# Mutations in a minibinder against a DUF4351 domain-containing protein

One arginine stands out on the target, a DUF4351 domain-containing protein from *Halanaerobium saccharolyticum*. Lying between a leucine-rich patch and a mostly basic surface, it makes both nonpolar and ionic contacts with the starting 75-residue minibinder. All structures and binding changes described here are model predictions, not experimental observations.

Target: MREEGKLAGKKEGIREGFLDGRKEGKKEELIETIVRLTTKKLEINSLSPKLEEKLDNTELRTLKIIRDNLLTIESLEDLEEYLN

Starting binder: MSREVFEEKLEILVEYYEEHPEFFEEALEEFLRLIEESDDDPHKDFFIDFVEALLRDVRWDAELEEMEEEEEEEE

The predicted pose of the binder on its target:
């Protein structure tokens, strides 16, 4: 009885850790995508280190909003508006 | 296709996703295929990269949503 409950708790803990890892990996991938697409659209080589730091500190939800609105971003100032 | 046409077509697909999320992945896959089959365009690489990034993200979101639904159900 307690052994089965312990195994169920262990499986749930592993799943939560896997989800956290997947979400963090998703965030990193999305940041890279935003940087790549924005620099290509604006025809620049890179974003400033300050702007990249802001992206690194941005939550996944906001990063998805930026992704969905990349078509409207026509300047670095447009991108920065999402970050603050 | 021009960048403006690409953006207009993609915008329509995004709006379709809001109404029909079950078809969005397939719509993106078809759109990508059409871009790859189109004539040379100086912006073709950008269009491909953009659609591929969206497709990857949609697939990743589906995986996370499935995992979150299972977790929520157990609560």
């Amino acid at each position: 009885m307690r052994e089965e409950g312990k195994l169920a708790g262990k499986k749930e803990g592993i799943r939560e850790g896997f989800l956290d890892g997947r979400k963090e990996g998703k965030k990193e991938e999305l940041i890279e995508t935003i940087v790549r697409l924005t620099t290509k659209k604006l025809e620049i080589n890179s974003l400033s280190p300050k702007l990249e730091e802001k992206l690194d500190n941005t939550e996944l939800r906001t990063l998805k909003i930026i992704r969905d609105n990349l078509l409207t971003i026509e300047s670095l100032e447009d991108l920065e508006e999402y970050l603050n | 296709m021009s960048r403006e046409v690409f953006e207009e077509k993609l915008e329509i697909l995004v709006e379709y996703y809001e109404e029909h999320p079950e078809f969005f992945e397939e719509a993106l896959e078809e759109f990508l295929r059409l871009i790859e089959e189109s004539d040379d365009d100086p912006h073709k690489d950008f269009f491909i990269d953009f659609v591929e990034a969206l497709l990857r993200d949609v697939r990743w979101d589906a995986e996370l949503e499935e995992m979150e639904e299972e977790e929520e159900e157990e609560e």

This arginine is target R67, and the patch comprises target L37, L70 and L71. Binder helix 3 runs across both, while helix 1 meets target K41 and L71. Each trial mutates the incumbent, the best design so far.

## The leucine patch and its charged border

Trial 1, L10F/F46W/D49G, leaves predicted binding about the same. Binder W46 reaches target K41, L70 and L71 and hydrogen-bonds to the L37 backbone. However, binder F10 loses the leucine's contact with target L71, and G49 gives up salt bridges to target R36 and K40. Gains and losses may cancel, and the starting design remains the incumbent.

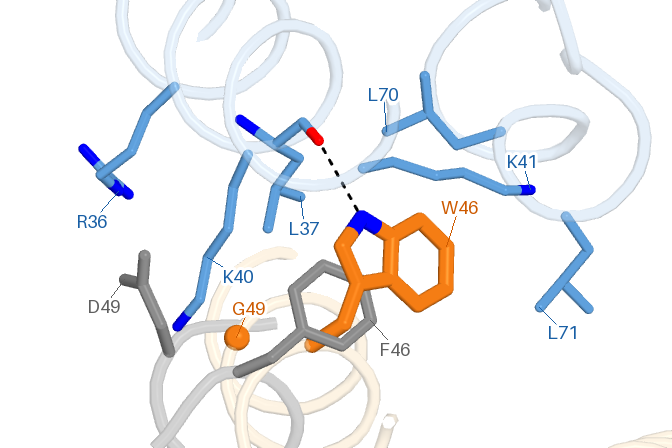
F46W and D49G near target R36, L37, K40 and L71, with old side chains gray, new ones orange and target residues blue. These views use one predicted model apiece and draw its polar contacts as dashes; some don't hold up in repeat predictions, and the text doesn't count them.

With E7R/D57G in trial 2, predicted affinity falls. Binder E7 originally rests against target L71, and D57 pairs with target K26 and R67. The variant cannot be placed reliably, but glycine removes the carboxylate and tends to destabilize helices, so either effect could contribute.

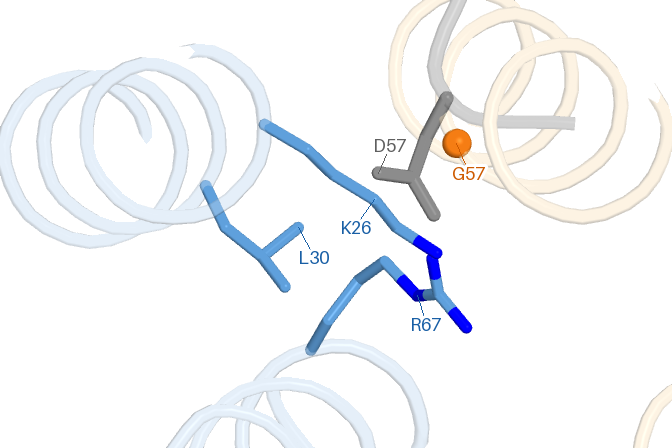
D57G beside target K26, L30 and R67.

Trial 3 introduces D49E/R56Y, and the modelled interaction is essentially unchanged. Binder E49 preserves the salt bridges to target R36 and K40. Binder Y56 lies against target E29, giving up the arginine's salt bridge there and its hydrogen bond to T33, but also removing a positive charge near target R36. Neither mutation is retained.

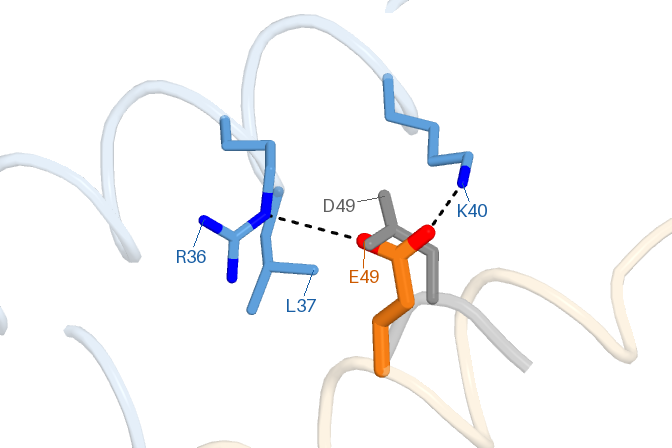
D49E beside target R36, L37 and K40.

## The two ends of the interface

For R3D/W60R/L64Y, in trial 4, predicted binding is weaker. In the incumbent, binder R3 contacts target K41, while W60 and L64 cover the stretch from target R22 to K26. The variant's pose is uncertain. Replacing a broad indole with a cation among basic residues is a plausible cost, though it is not tested alone.

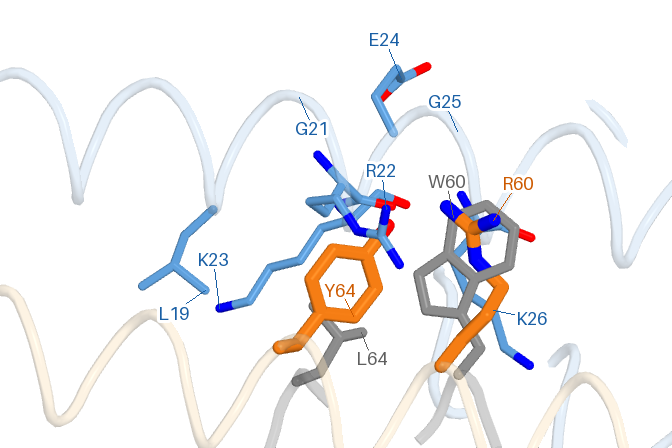
W60R and L64Y laid onto the earlier design's pose, near target L19, R22, K23 and K26.

Trial 5 combines D61E/A62M/M67L with little effect on predicted affinity. Binder D61 pairs with target K26, K64 and R67, binder M67 sits on target F18 and L19, and A62 has no lasting contact. Charge at 61 and hydrophobicity at 67 are conserved, but no reliable pose shows whether the contacts survive. The incumbent stands.

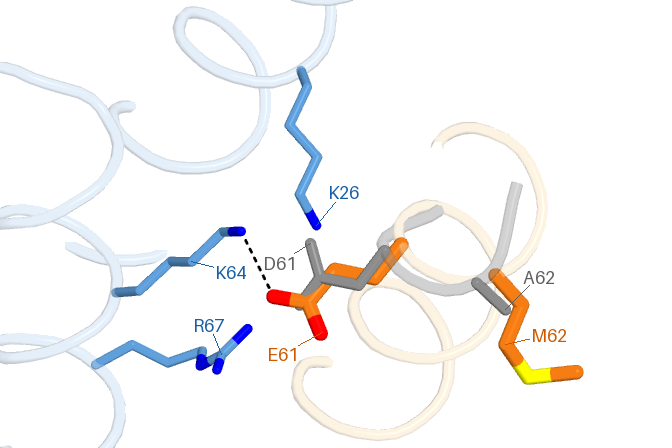
D61E and A62M with target K26, K64 and R67.

The modelled interaction gets weaker in trial 6, which tests D61E/E74N. Asparagine cannot reproduce the salt bridge from binder E74 to target R15. The pose is again unresolved, so the effect of that loss cannot be separated from that of the longer acid at 61.

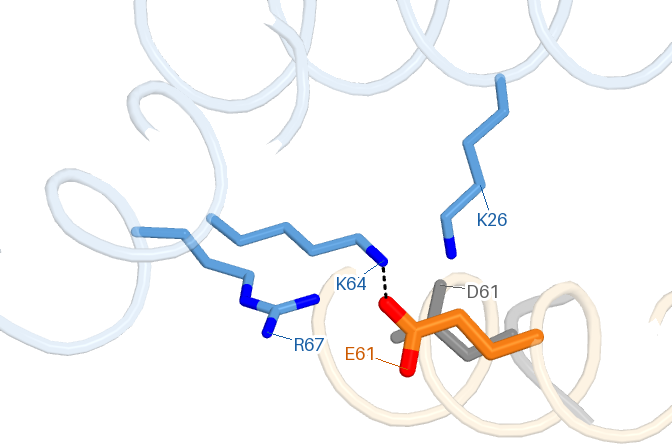
D61E beside target K26, K64 and R67.

In trial 7, R3W/R56F/E74V gives predicted binding comparable to the incumbent's and is not adopted. Binder W3 lies against target K41 and L71, without the arginine's backbone hydrogen bond or like charge, and F56 rests on target E29. Binder V74 loses target R15, suggesting that this salt bridge is dispensable or compensated here.

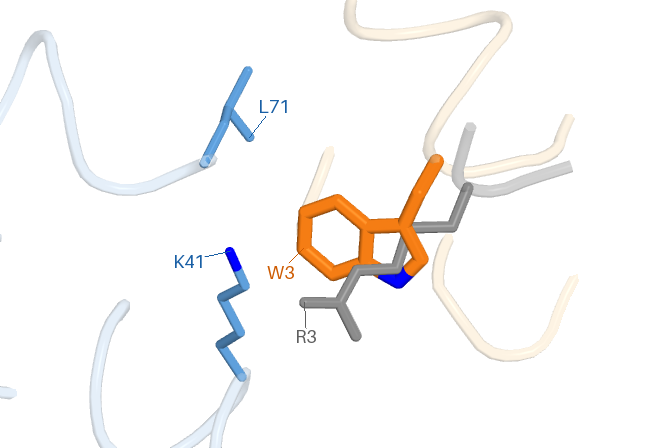
R3W beside target K41 and L71.

## The central stretch of helix 3

Trial 8 makes V14I/F46W/M67I, and predicted affinity rises, establishing a new incumbent. Binder F46 contacts target L37 and K40; W46 adds K41, L70 and L71, plus a hydrogen bond to the L37 backbone. An indole offers both a wider nonpolar face and an NH donor. Binder I14 now grazes target D68, and I67 keeps target F18 and L19. Tryptophan is the likeliest contributor, here with binder L10 and D49 intact, but it is not isolated.

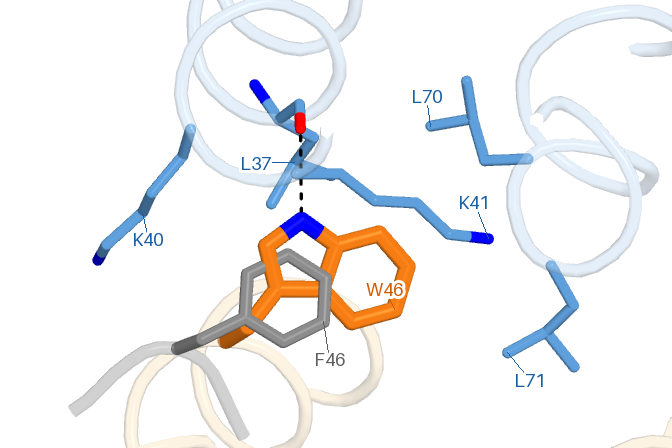
F46W among target L37, K40, K41, L70 and L71.

With F47K/D61T/E70L in trial 9, predicted binding is weaker. In the incumbent, binder F47 skims target L71, D61 pairs with target K26 and K64, and E70 pairs with target R15. No dependable pose emerges, but removing acids and adding a lysine probably suits this basic surface poorly.

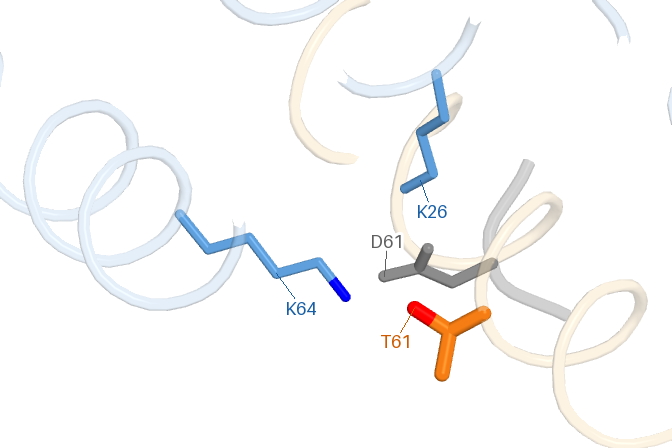
D61T beside target K26 and K64.

Trial 10 brings D49E/A53S/D61E, and the modelled interaction gets stronger; the mutations are carried forward. Binder A53 only brushes target T33, whereas S53 hydrogen-bonds to target R67. Binder E49 keeps target R36 and K40, while E61 keeps target K64 but loses K26. Since neither acid substitution accompanied a gain earlier, the hydroxyl is a reasonable, unproven explanation.

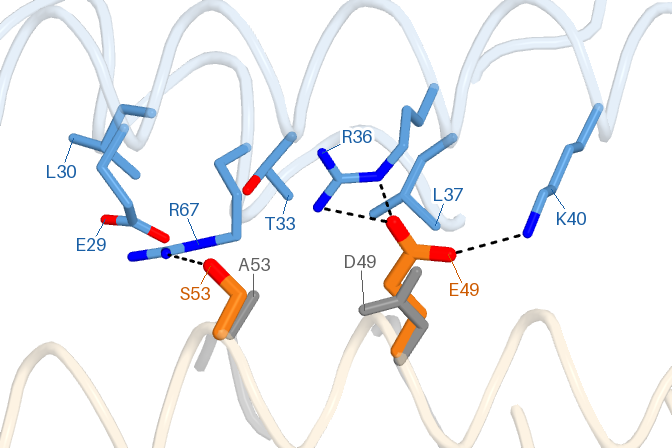
D49E and A53S near target T33, R36, L37, K40 and R67.

## Helix 1 and the adjoining core

After E7A/E11R/E26R in trial 11, predicted affinity rises, and this variant becomes the incumbent. Binder A7 loses a marginal contact with target K41 but still grazes L71. Binder R11, like the glutamate before it, just reaches target L71 and T72, and R26 in helix 2 has no stable target contact. These small differences do not explain the gain.

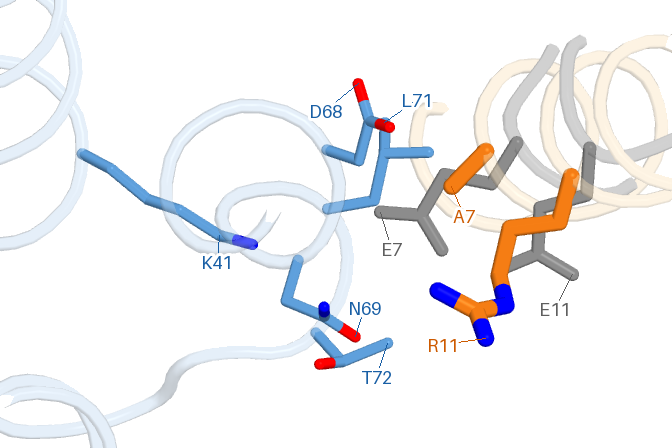
E11R and E7A near target K41, D68, L71 and T72.

Trial 12 tests E49D/S53M/E70D, for which predicted binding is weaker. Binder D49 retains the salt bridges, and neither acid at 70 holds a target contact. Binder M53 packs against target T33, L37 and R67 but forfeits the serine's hydrogen bond, while binder F50 loses target R67 and D68 and gains L70. A small polar group may fit position 53 better than added bulk.

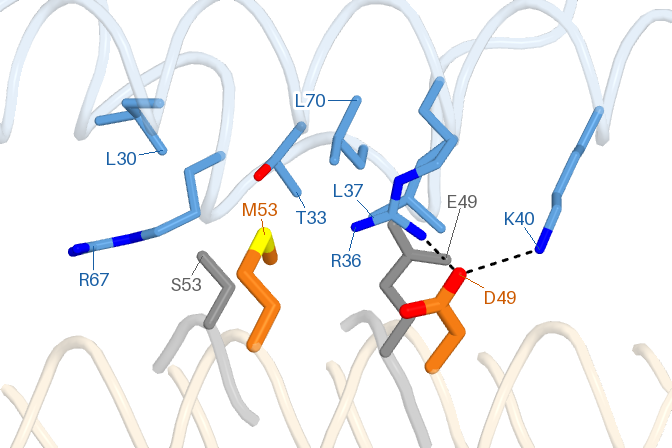
S53M and E49D near target T33, R36, L37, K40 and R67.

With R11A/W46F/F50Y, in trial 13, the modelled interaction gets weaker. Binder F46 lacks the tryptophan's hydrogen bond to target L37 and its contact with L70. Binder A11 no longer reaches target L71 or T72, and L10 also leaves L71. Binder Y50 adds hydrogen bonds to the backbone of target R67 and D68, which apparently do not make up the difference.

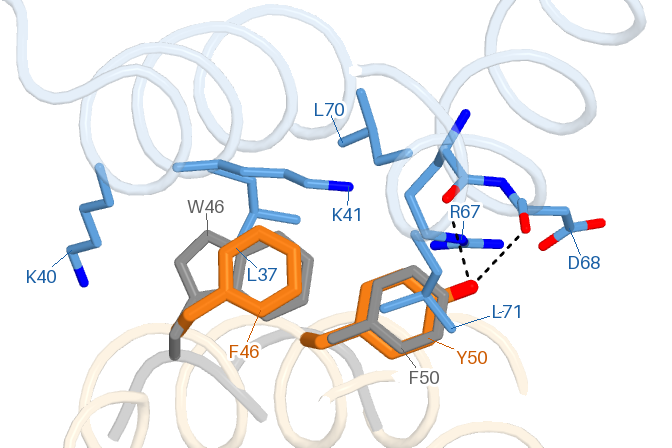
W46F and F50Y near target L37, R67, D68, L70 and L71.

Trial 14 applies A7E/W46F/S53A, and predicted affinity falls sharply. Binder F46 again loses target L70 and the L37 hydrogen bond, A53 cannot hydrogen-bond to target R67, and E7 makes only glancing contacts with target K41 and L71. The result is consistent with both hydrogen bonds mattering, although their contributions remain entangled with position 7.

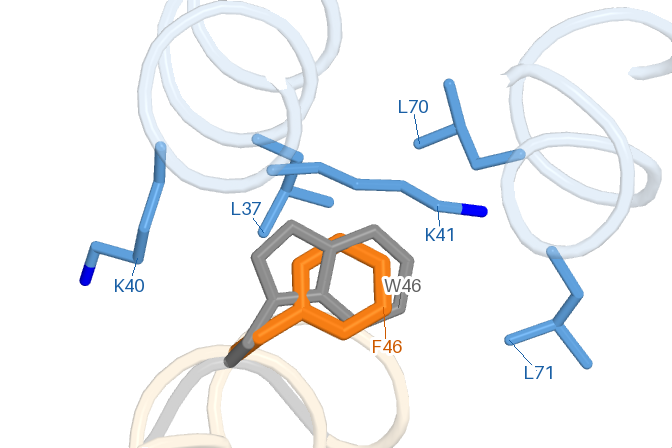
W46F among target L37, K40, K41, L70 and L71.

## The periphery and position 50

For P42K/E75Q in trial 15, predicted binding is stronger, and both mutations are kept. These binder positions lie in the loop before helix 3 and at the C terminus. Neither engages the target steadily before or after, so the contacts leave the gain unexplained.

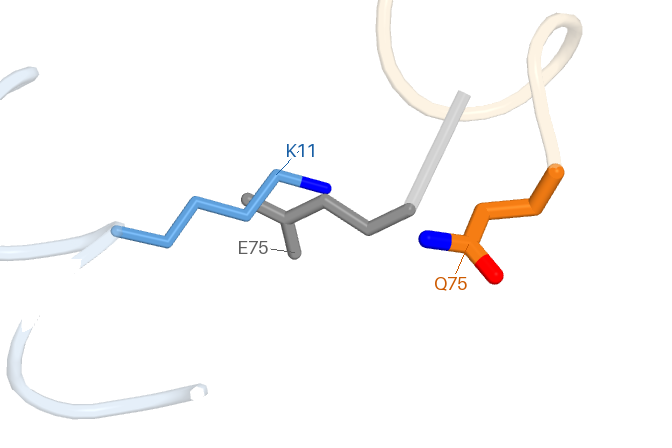
E75Q near target K11, with the old binder laid onto the new pose.

Trial 16 introduces F24Y/F50L/V51I/L64M, and the modelled interaction gets stronger, making this the incumbent. Binder L50 retains target L37, R67 and L71 but releases D68, and M64 adds target R22 to the existing L19 contact. Binder positions 24 and 51 remain off the interface. Binder S53 gains a backbone hydrogen bond to target R67 and D57 packs against target K26 and K64, although R56 loses its bond to target T33. The smaller residue at 50 may let the helix settle more closely.

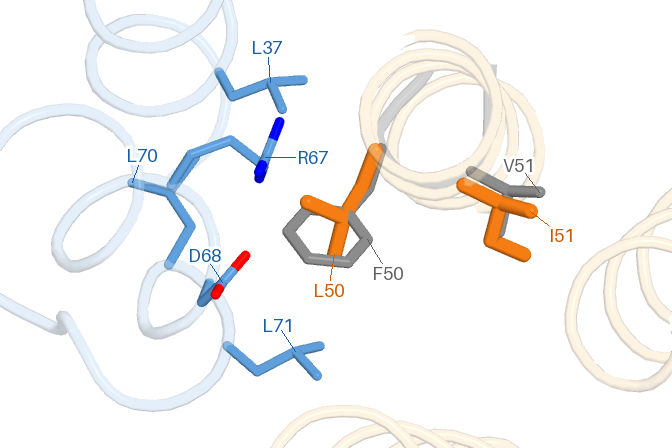
F50L and V51I near target L37, R67, D68, L70 and L71.

In trial 17, Y17G/E29R/S38M leaves predicted affinity roughly level. None of these binder positions holds a target contact in either design, and a new salt bridge between K42 and E43 lies within the binder. The incumbent is retained.

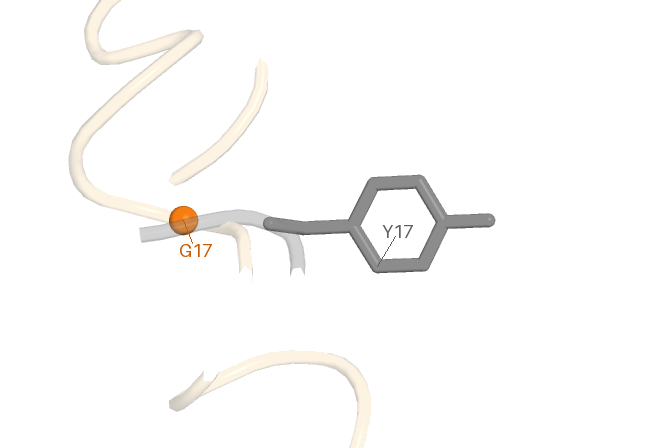
Y17G, with no target residue close enough to be drawn.

## The interface as a whole

The best design is that of trial 16, which accumulates the mutations of trials 8, 10, 11, 15 and 16. Its interface is modelled with confidence, and its predicted binding is much stronger than that of the starting design.

Final binder: MSREVFAEKLRILIEYYEEHPEFYERALEEFLRLIEESDDDKHKDWFIELIESLLRDVRWEAEMEEIEEEEEEEQ

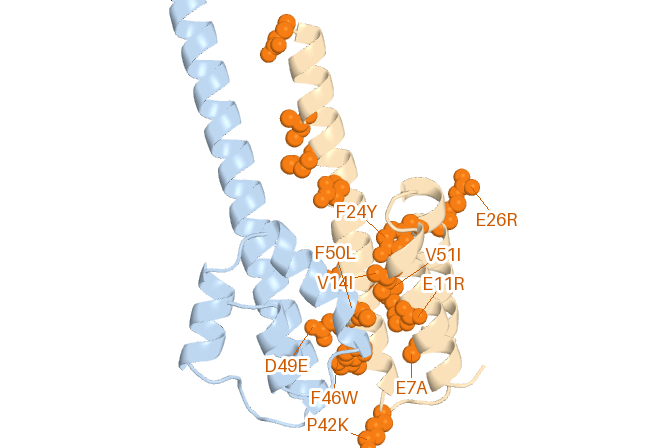
The final complex, with the target pale blue, the binder pale orange and side chains that differ from the start as orange spheres.

The predictions favor a long helix that covers the target's leucine patch and presents acids to the basic residues alongside it. At the patch, they favor tryptophan at binder position 46, spanning target L37, L70 and L71 and hydrogen-bonding to the L37 backbone, supported by nonpolar L10, F47 and L50. Beside target R67, they favor a small hydrogen-bonding residue, serine, at binder 53.

Along the helix, the favored design has acids at binder 49 (facing target R36 and K40), 57 (K26, K64 and R67) and 61 (K64), with E63 meeting target R22, and E71 and E74 meeting R15. Binder W60, M64 and I67 supply nonpolar cover from target L19 to K26. Aromatic replacements at binder 3 and 56 appear tolerated.

The predictions argue against phenylalanine in place of W46, methionine or alanine in place of S53, removing the acids at 57 or 61, and introducing cations at 47 or 60. Because every trial changes several residues together, these preferences for individual positions remain inferences.